# Residue replacements in a nanobody directed at an ASCH domain-containing protein

The target is an ASCH domain-containing protein from Thermoplasmata.

Target sequence: MRERSVPVNFTVESLEKPLGERRVKATIRSRGYIRKHGLKPGEKIEVKYRRKRVGFAVIIKVRRMSYDDLYNPEVFQKAGFTSADELIKVVKGFFSWQWRRIKAGKQKMYFIEFRWI

Starting nanobody, numbered sequentially along the chain: DVQLVESGGGSVQAGGSLRLSCAASGKTSGIEAMGWFRQAPGKEREGVAAGWTKDSDTYYADSVKGRFTVSLDNAENTVYLQMNSLKPEDTALYYCAAIDENSGPENEGGQADYWGQGTQVTVSS

A model of the two together, with the target as the first chain:
């Protein structure tokens, strides 16, 4: 079995401090990203901030999520934000083309929950 | 792997029109959306317009609705951007981009998987 870590890079400026303090426990990614890397529970990831290593983590859950899930405190807090509005602003920026499709339920996002090691 | 090649940029006076083209080559069968981003000096890159290969859905930024039209030619793997009623505020480097159903960027979110080199659009008053 080949051991490797998938790089998971964060770029949002407000996440630098939460990442360094290990308070970020999840990330929201596309279906294509999940498929590209075969992401599943047990996979080791290299967590990066603007391409600089922060540390390593292990994926504990990968689940499909909807627009309404962005309002769930477990979601936005684990993603490193203090409110749904903060998270939505970020996610809308990253899914700008897809945003209306996400709001309409035509497209899903994926919640990747991880544990620091 | 997918390569995106843009063309059609240039300089035009306000009120004028330009048409951008972008052809995709390589492993194009996974492309689910193609479209355009732009970046003006000192500003963040923003989504402009996009179309989906498997339905008639489109995206337009509020600032370009009614003036810009995106279209896809699935047979040629080519996306077009017809830009009418151009304003100085439309001055930017315009990037073709594509989303692959089986790939995703390393950064957070679902920004496009493949990017062109960009084509300059300059709108003078």
């Amino acid at each position: 079995m080949r051991e490797r870590s998938v790089p998971v890079n964060f770029t949002v400026e407000s996440l630098e401090k939460p990442l360094g303090e290990r308070r970020v426990k999840a990330t929201i990614r596309s279906r294509g990203y999940i498929r590209k890397h075969g992401l599943k529970p047990g996979e080791k990831i290299e967590v990066k901030y603007r391409r600089k290593r922060v540390g390593f983590a292990v994926i504990i859950k990968v689940r499909r999520m909807s627009y309404d899930d962005l309002y769930n405190p477990e979601v936005f807090q684990k993603a490193g934000f203090t409110s749904a509005d903060e998270l939505i602003k970020v996610v809308k920026g990253f899914f700008s083309w897809q945003w209306r499709r996400i709001k309409a339920g035509k497209q899903k996002m994926y919640f990747i929950e991880f544990r620091w090691i | 792997d997918v390569q995106l090649v843009e063309s059609g940029g240039g300089s035009v006076q306000a009120g004028g029109s330009l048409r951008l083209s972008c052809a995709a080559s390589g492993k194009t069968s996974g492309i689910e959306a193609m479209g355009w981003f732009r970046q003006a000096p000192g500003k963040e890159r923003e989504g402009v317009a996009a179309g989906w290969t498997k339905d008639s859905d489109t995206y337009y930024a509020d600032s370009v609705k009614g003036r810009f039209t995106v279209s896809l030619d699935n047979a040629e793997n080519t996306v077009y951007l017809q830009m009418n009623s151009l304003k100085p505020e439309d001055t930017a480097l315009y990037y073709c981009a594509a989303i692959d159903e089986n790939s995703g960027p390393e950064n957070e979110g679902g920004q496009a998987d493949y990017w062109g080199q960009g084509t300059q659009v300059t709108v003078s008053s």

All structures and binding outcomes described here are predicted, and none is measured.

## 1. D57G, P105T and G109T

The nanobody's D57, in CDR2, forms salt bridges with target R101 and K106, while P105 and G109 in CDR3 graze target Y33 and F94, respectively. With D57G, P105T and G109T together, predicted affinity decreases, and the starting sequence remains the working design. T109 packs against F94, but G57 cannot form the salt bridges, and binder N102 loses its hydrogen bond to target R35. Removing an acid from a basic patch is a plausible cost, although its effect is not isolated.

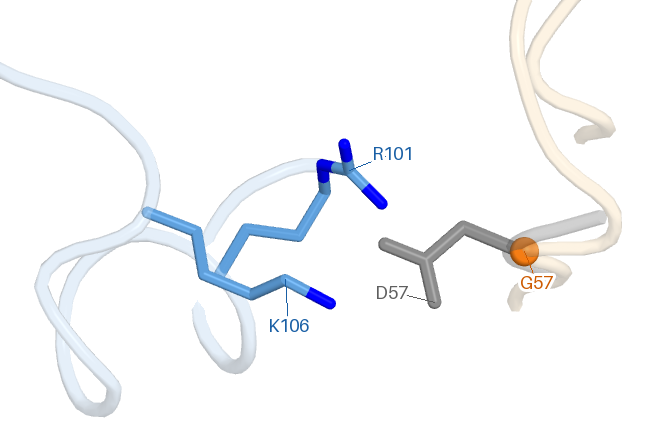
D57G beside target R101 and K106, with the old side chain gray, the new one orange and target residues blue. Only one of the repeated predictions is pictured each time, with dashes for its possible hydrogen bonds; the text counts only contacts that most of the models share.

## 2. E108P

E108P replaces a CDR3 glutamate that lies against target F10, T11, V12 and F94 and hydrogen-bonds to the backbone of T11 and V12. Predicted affinity decreases, so the variant is set aside. The proline only brushes target N9 and T11, which suggests that, with the loop otherwise unchanged, it offers little in exchange for the glutamate's contacts.

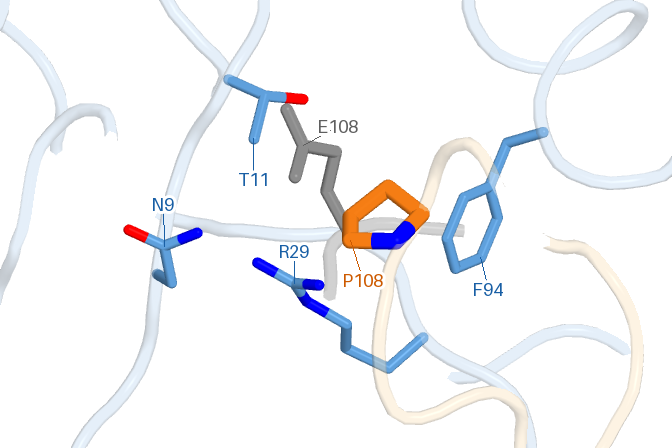
E108P near target N9, T11, R29 and F94, with the old binder laid onto the new pose.

## 3. S103V and N107D

In CDR3, S103 skims target S30, G32, Y33 and K36, and N107 hydrogen-bonds to target N9 while resting on T11. Combining S103V with N107D increases predicted affinity, and both enter the working design. V103 remains in light contact, whereas D107 keeps the asparagine's interactions and adds a salt bridge to target R51. Gaining a complementary charge with little change in shape is the likelier explanation, though the valine may contribute.

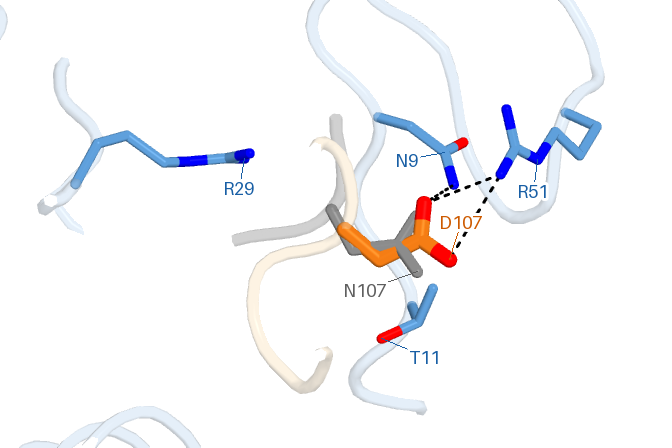
N107D with target N9, T11, R29 and R51.

## 4. Y59T, E108Y and G110I

This variant carries Y59T in CDR2 and E108Y and G110I in CDR3. Beforehand, Y59 lies against target W97, E108 contacts target F10, V12 and the T11 backbone, and G110 just reaches target F94. Predicted affinity is essentially unchanged, and the replacements are not kept. T59 now meets target R101, Y108 spreads across target V12, V90, G93 and F94, and I110 grazes G93. The new packing may roughly offset the lost tyrosine contact with W97 and the lost hydrogen bond to T11.

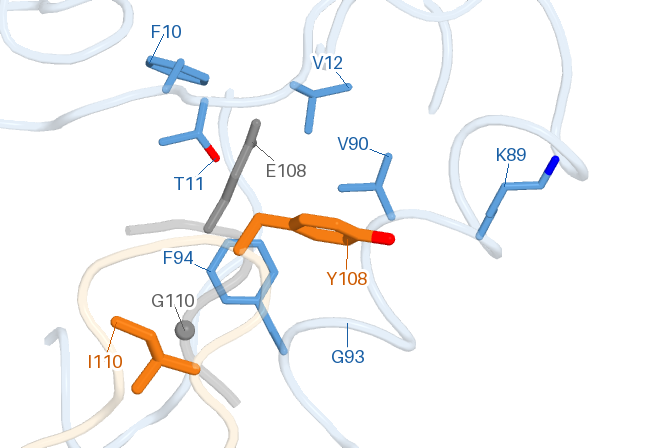
E108Y and G110I among target residues including F10, V12, V90, G93 and F94.

## 5. A33V

A33V enlarges a CDR1 alanine that sits against target W97. Predicted affinity increases, and the valine joins the working design. V33 contacts the same tryptophan, probably filling the space beside its ring more completely. Target R100 also gains a salt bridge with binder D57 and a hydrogen bond to the binder's T58 backbone, and no longer lies near the like charge of binder K65. Part of the benefit may therefore be indirect.

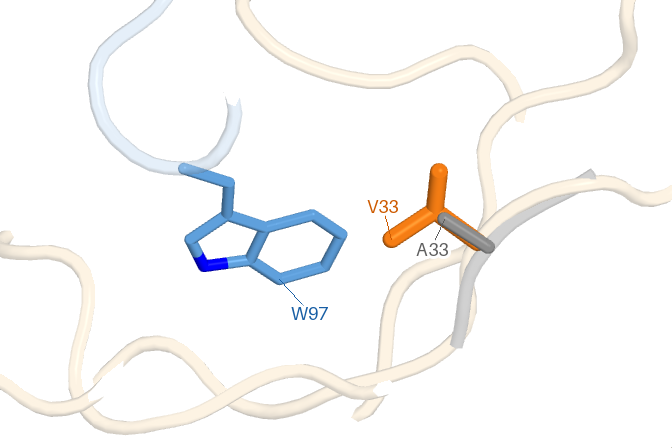
A33V beside target W97.

## 6. D57W, E106D and E108S

Binder D57 now pairs with target R100 and R101. In CDR3, E106 bonds to target R29, K36 and H37, while E108 contacts target N9, F10, T11 and F94. Introducing D57W, E106D and E108S decreases predicted affinity sharply, leaving the working design as it was. D106 and S108 preserve most of their predecessors' contacts, but W57 lies against target R100, R101 and K106 without balancing their charge. The lost salt bridges are thus the leading suspect among these changes.

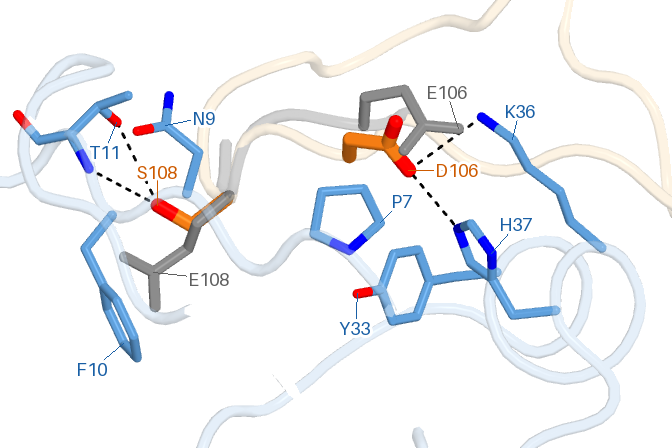
E108S and E106D with target residues including N9, F10, T11, K36 and H37.

## 7. E106D, E108P and G110A

Here E106D and E108P are combined with G110A. Binder E106 has a salt bridge to target K36 and hydrogen bonds to R29 and H37. E108 bonds through its backbone to target N9 and T11 and leans on F10 and F94, while G110 has no consistent partner. The result is an increase in predicted affinity, and all three replacements are carried forward.

D106 retains the glutamate's interactions, P108 settles against target R29 and F94, and A110 still lacks a steady contact. The backbone of binder G104 gains a hydrogen bond to target K36, and D107 exchanges its bonds with target N9 and R51 for one with T11. Since E108P alone is unfavorable in variant 2, its fit appears to depend on the surrounding loop, and no single replacement can be credited.

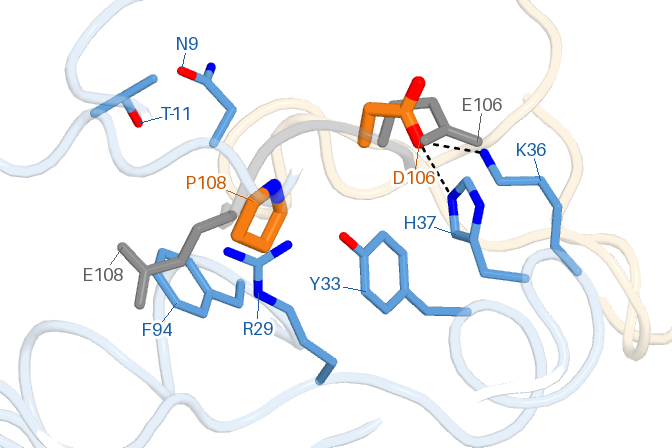
E108P and E106D with target residues including T11, R29, K36, H37 and F94.

## 8. V103P

V103P alters a CDR3 residue whose main chain hydrogen-bonds to that of target Y33. A large decrease in predicted affinity follows, and valine is retained. P103 touches target K36, but the Y33 bond disappears, as do those from binder D106 to target R29 and from D107 to target T11. Proline lacks an amide hydrogen and restricts backbone geometry, so it probably disturbs this whole stretch of the loop.

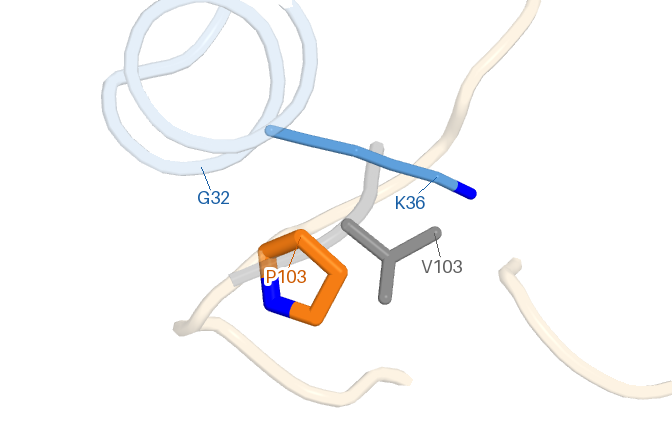
V103P near target G32 and K36.

## 9. Y59Q and D107Q

Binder Y59 flanks target W97, and D107 hydrogen-bonds to target T11. With Y59Q and D107Q, predicted affinity decreases, and neither is adopted. Q59 turns to target R100 and hydrogen-bonds to it, while Q107 merely rests on T11. Binder D57 also loses its salt bridge to target K106. Reduced cover of W97 or the missing polar contacts could each account for the result.

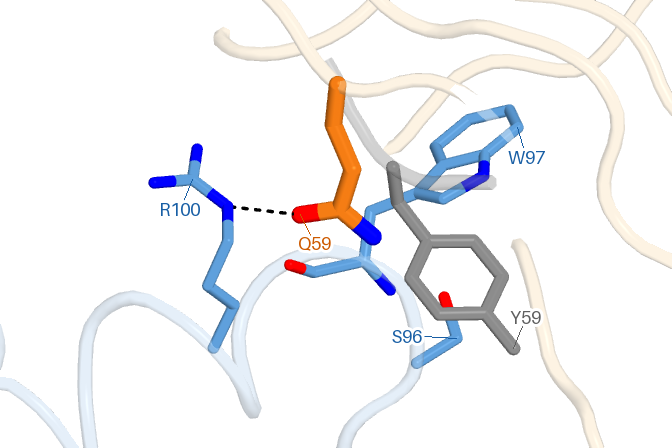
Y59Q with target S96, W97 and R100.

## 10. D57G and E101D

D57G removes the acid paired with target R100, R101 and K106, and E101D shortens the CDR3 acid paired with target R35. Predicted affinity decreases greatly, so the working design stands. Neither new residue forms a salt bridge, and CDR3 loses hydrogen bonds to target Y33, R29 and T11. The outcome agrees with a need for charge at position 57, although aspartate may also be too short to engage R35 properly.

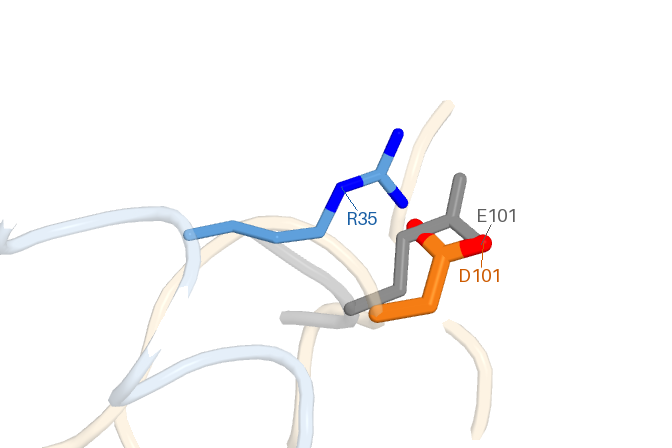
E101D beside target R35.

## 11. A50F, V103Y and G109F

A50F, V103Y and G109F introduce aromatic rings where CDR2's A50 contacts target W97, V103 bonds to the backbone of target Y33, and G109 brushes target F94. Predicted affinity decreases steeply, and the variant is discarded. Its binding geometry cannot be modelled reliably, so no contacts explain the result. Crowding by the larger side chains is one possibility.

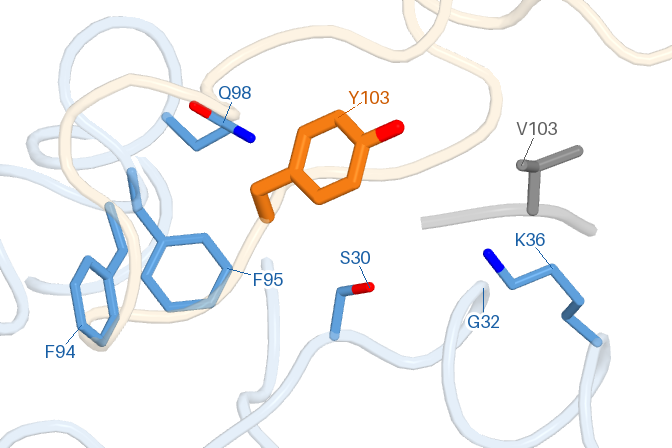
V103Y laid onto the earlier design's pose, near target S30, G32, K36, F94, F95 and Q98.

## 12. I99D

I99D places an acid at a CDR3 position where isoleucine packs against target W97. This produces a large decrease in predicted affinity, and isoleucine stays. D99 hydrogen-bonds to target Q98 but gives up the tryptophan contact, and the loop loses hydrogen bonds to target K36 and T11. A restored salt bridge between binder D107 and target R51 does not compensate, suggesting that position 99 needs a nonpolar surface facing W97.

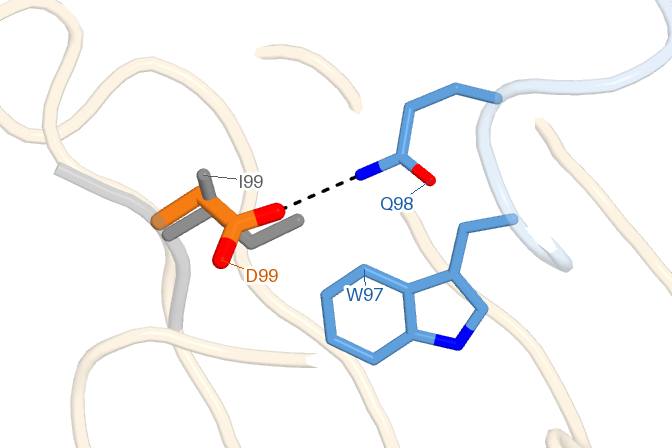
I99D with target W97 and Q98.

## 13. G35S, D107Y and P108D

G35 in CDR1 lightly touches target W97, D107 bonds to target T11, and P108 rests against target R29 and F94. When G35S, D107Y and P108D are combined, predicted affinity decreases strongly, and none is kept. The modelled complex is too uncertain to assign new contacts. Added bulk at positions 35 and 107, or a charge next to F94, might be responsible.

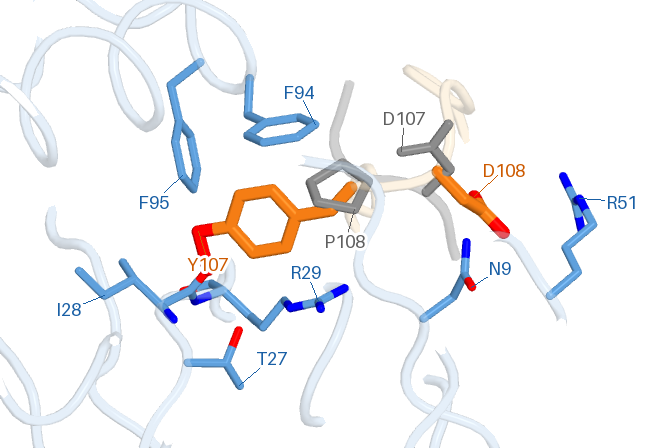
D107Y and P108D with target residues including N9, R29, R51 and F94.

## 14. T58A

T58A trims a CDR2 threonine whose backbone hydrogen-bonds to target R100. Predicted affinity stays about level, and the working design keeps threonine. A58 has no persistent target contact, and binder D57 loses its salt bridge to target K106, so these particular interactions seem to contribute little.

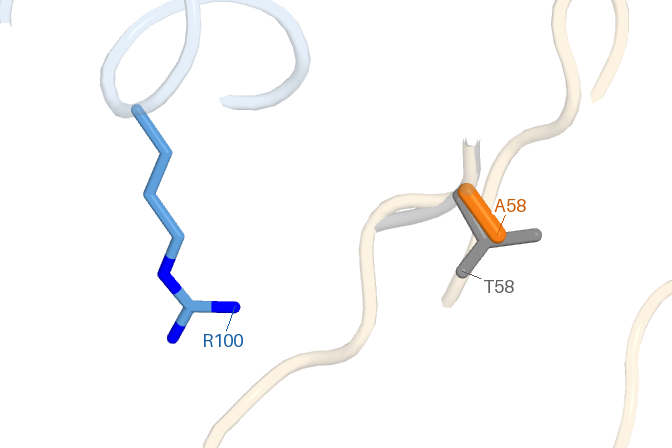
T58A beside target R100.

## 15. G35F, W52R and N102H

This variant combines G35F, W52R and N102H. Binder G35 borders target W97, W52 in CDR2 lies across target W97, Q98 and R101, and N102 in CDR3 hydrogen-bonds to target R35. Predicted affinity decreases by a wide margin, and the replacements are dropped. No dependable arrangement of the complex emerges, so the cause is unresolved. Phenylalanine could crowd W97, and arginine would substitute a positive charge for an aromatic ring beside target R101.

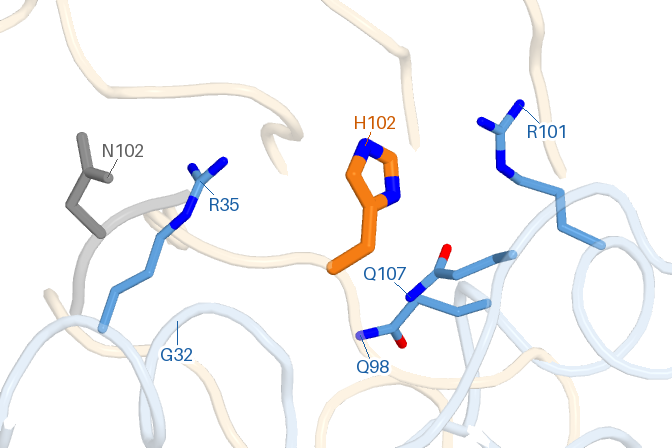
N102H laid onto the earlier design's pose, near target G32, R35, Q98, R101 and Q107.

## The final design and what the target favors

The best design overall is variant 7, which carries A33V, S103V, E106D, N107D, E108P and G110A. Its predicted affinity is far higher than that of the starting nanobody, and its interface is modelled with confidence.

Final sequence: DVQLVESGGGSVQAGGSLRLSCAASGKTSGIEVMGWFRQAPGKEREGVAAGWTKDSDTYYADSVKGRFTVSLDNAENTVYLQMNSLKPEDTALYYCAAIDENVGPDDPGAQADYWGQGTQVTVSS

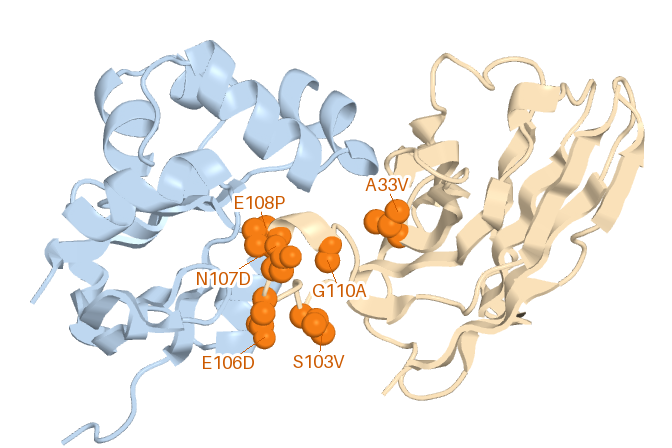
The final complex, with the target pale blue, the binder pale orange and side chains that differ from the start as orange spheres.

The predictions favor a nonpolar enclosure for target W97, built from binder V33, F37, A50, W52, Y59, A97 and I99. Single replacements support valine over alanine at 33 and isoleucine over aspartate at 99. Beside this pocket, acids suit the target's basic surface: binder D55 pairs with target R101, D57 with target R100, R101 and K106, E101 with target R35, and D106 with target K36.

Along CDR3, the predictions favor a residue at 103 that preserves the backbone bond to target Y33, aspartate at 107 facing target T11, and proline at 108 against target R29 and F94, the last only alongside the neighboring loop changes. The clearest things to avoid are proline at 103 and an acid at 99. On the weaker evidence of combined replacements, the predictions also disfavor removing the acid at 57, replacing W52 with arginine, and placing bulky rings at 35 or 50.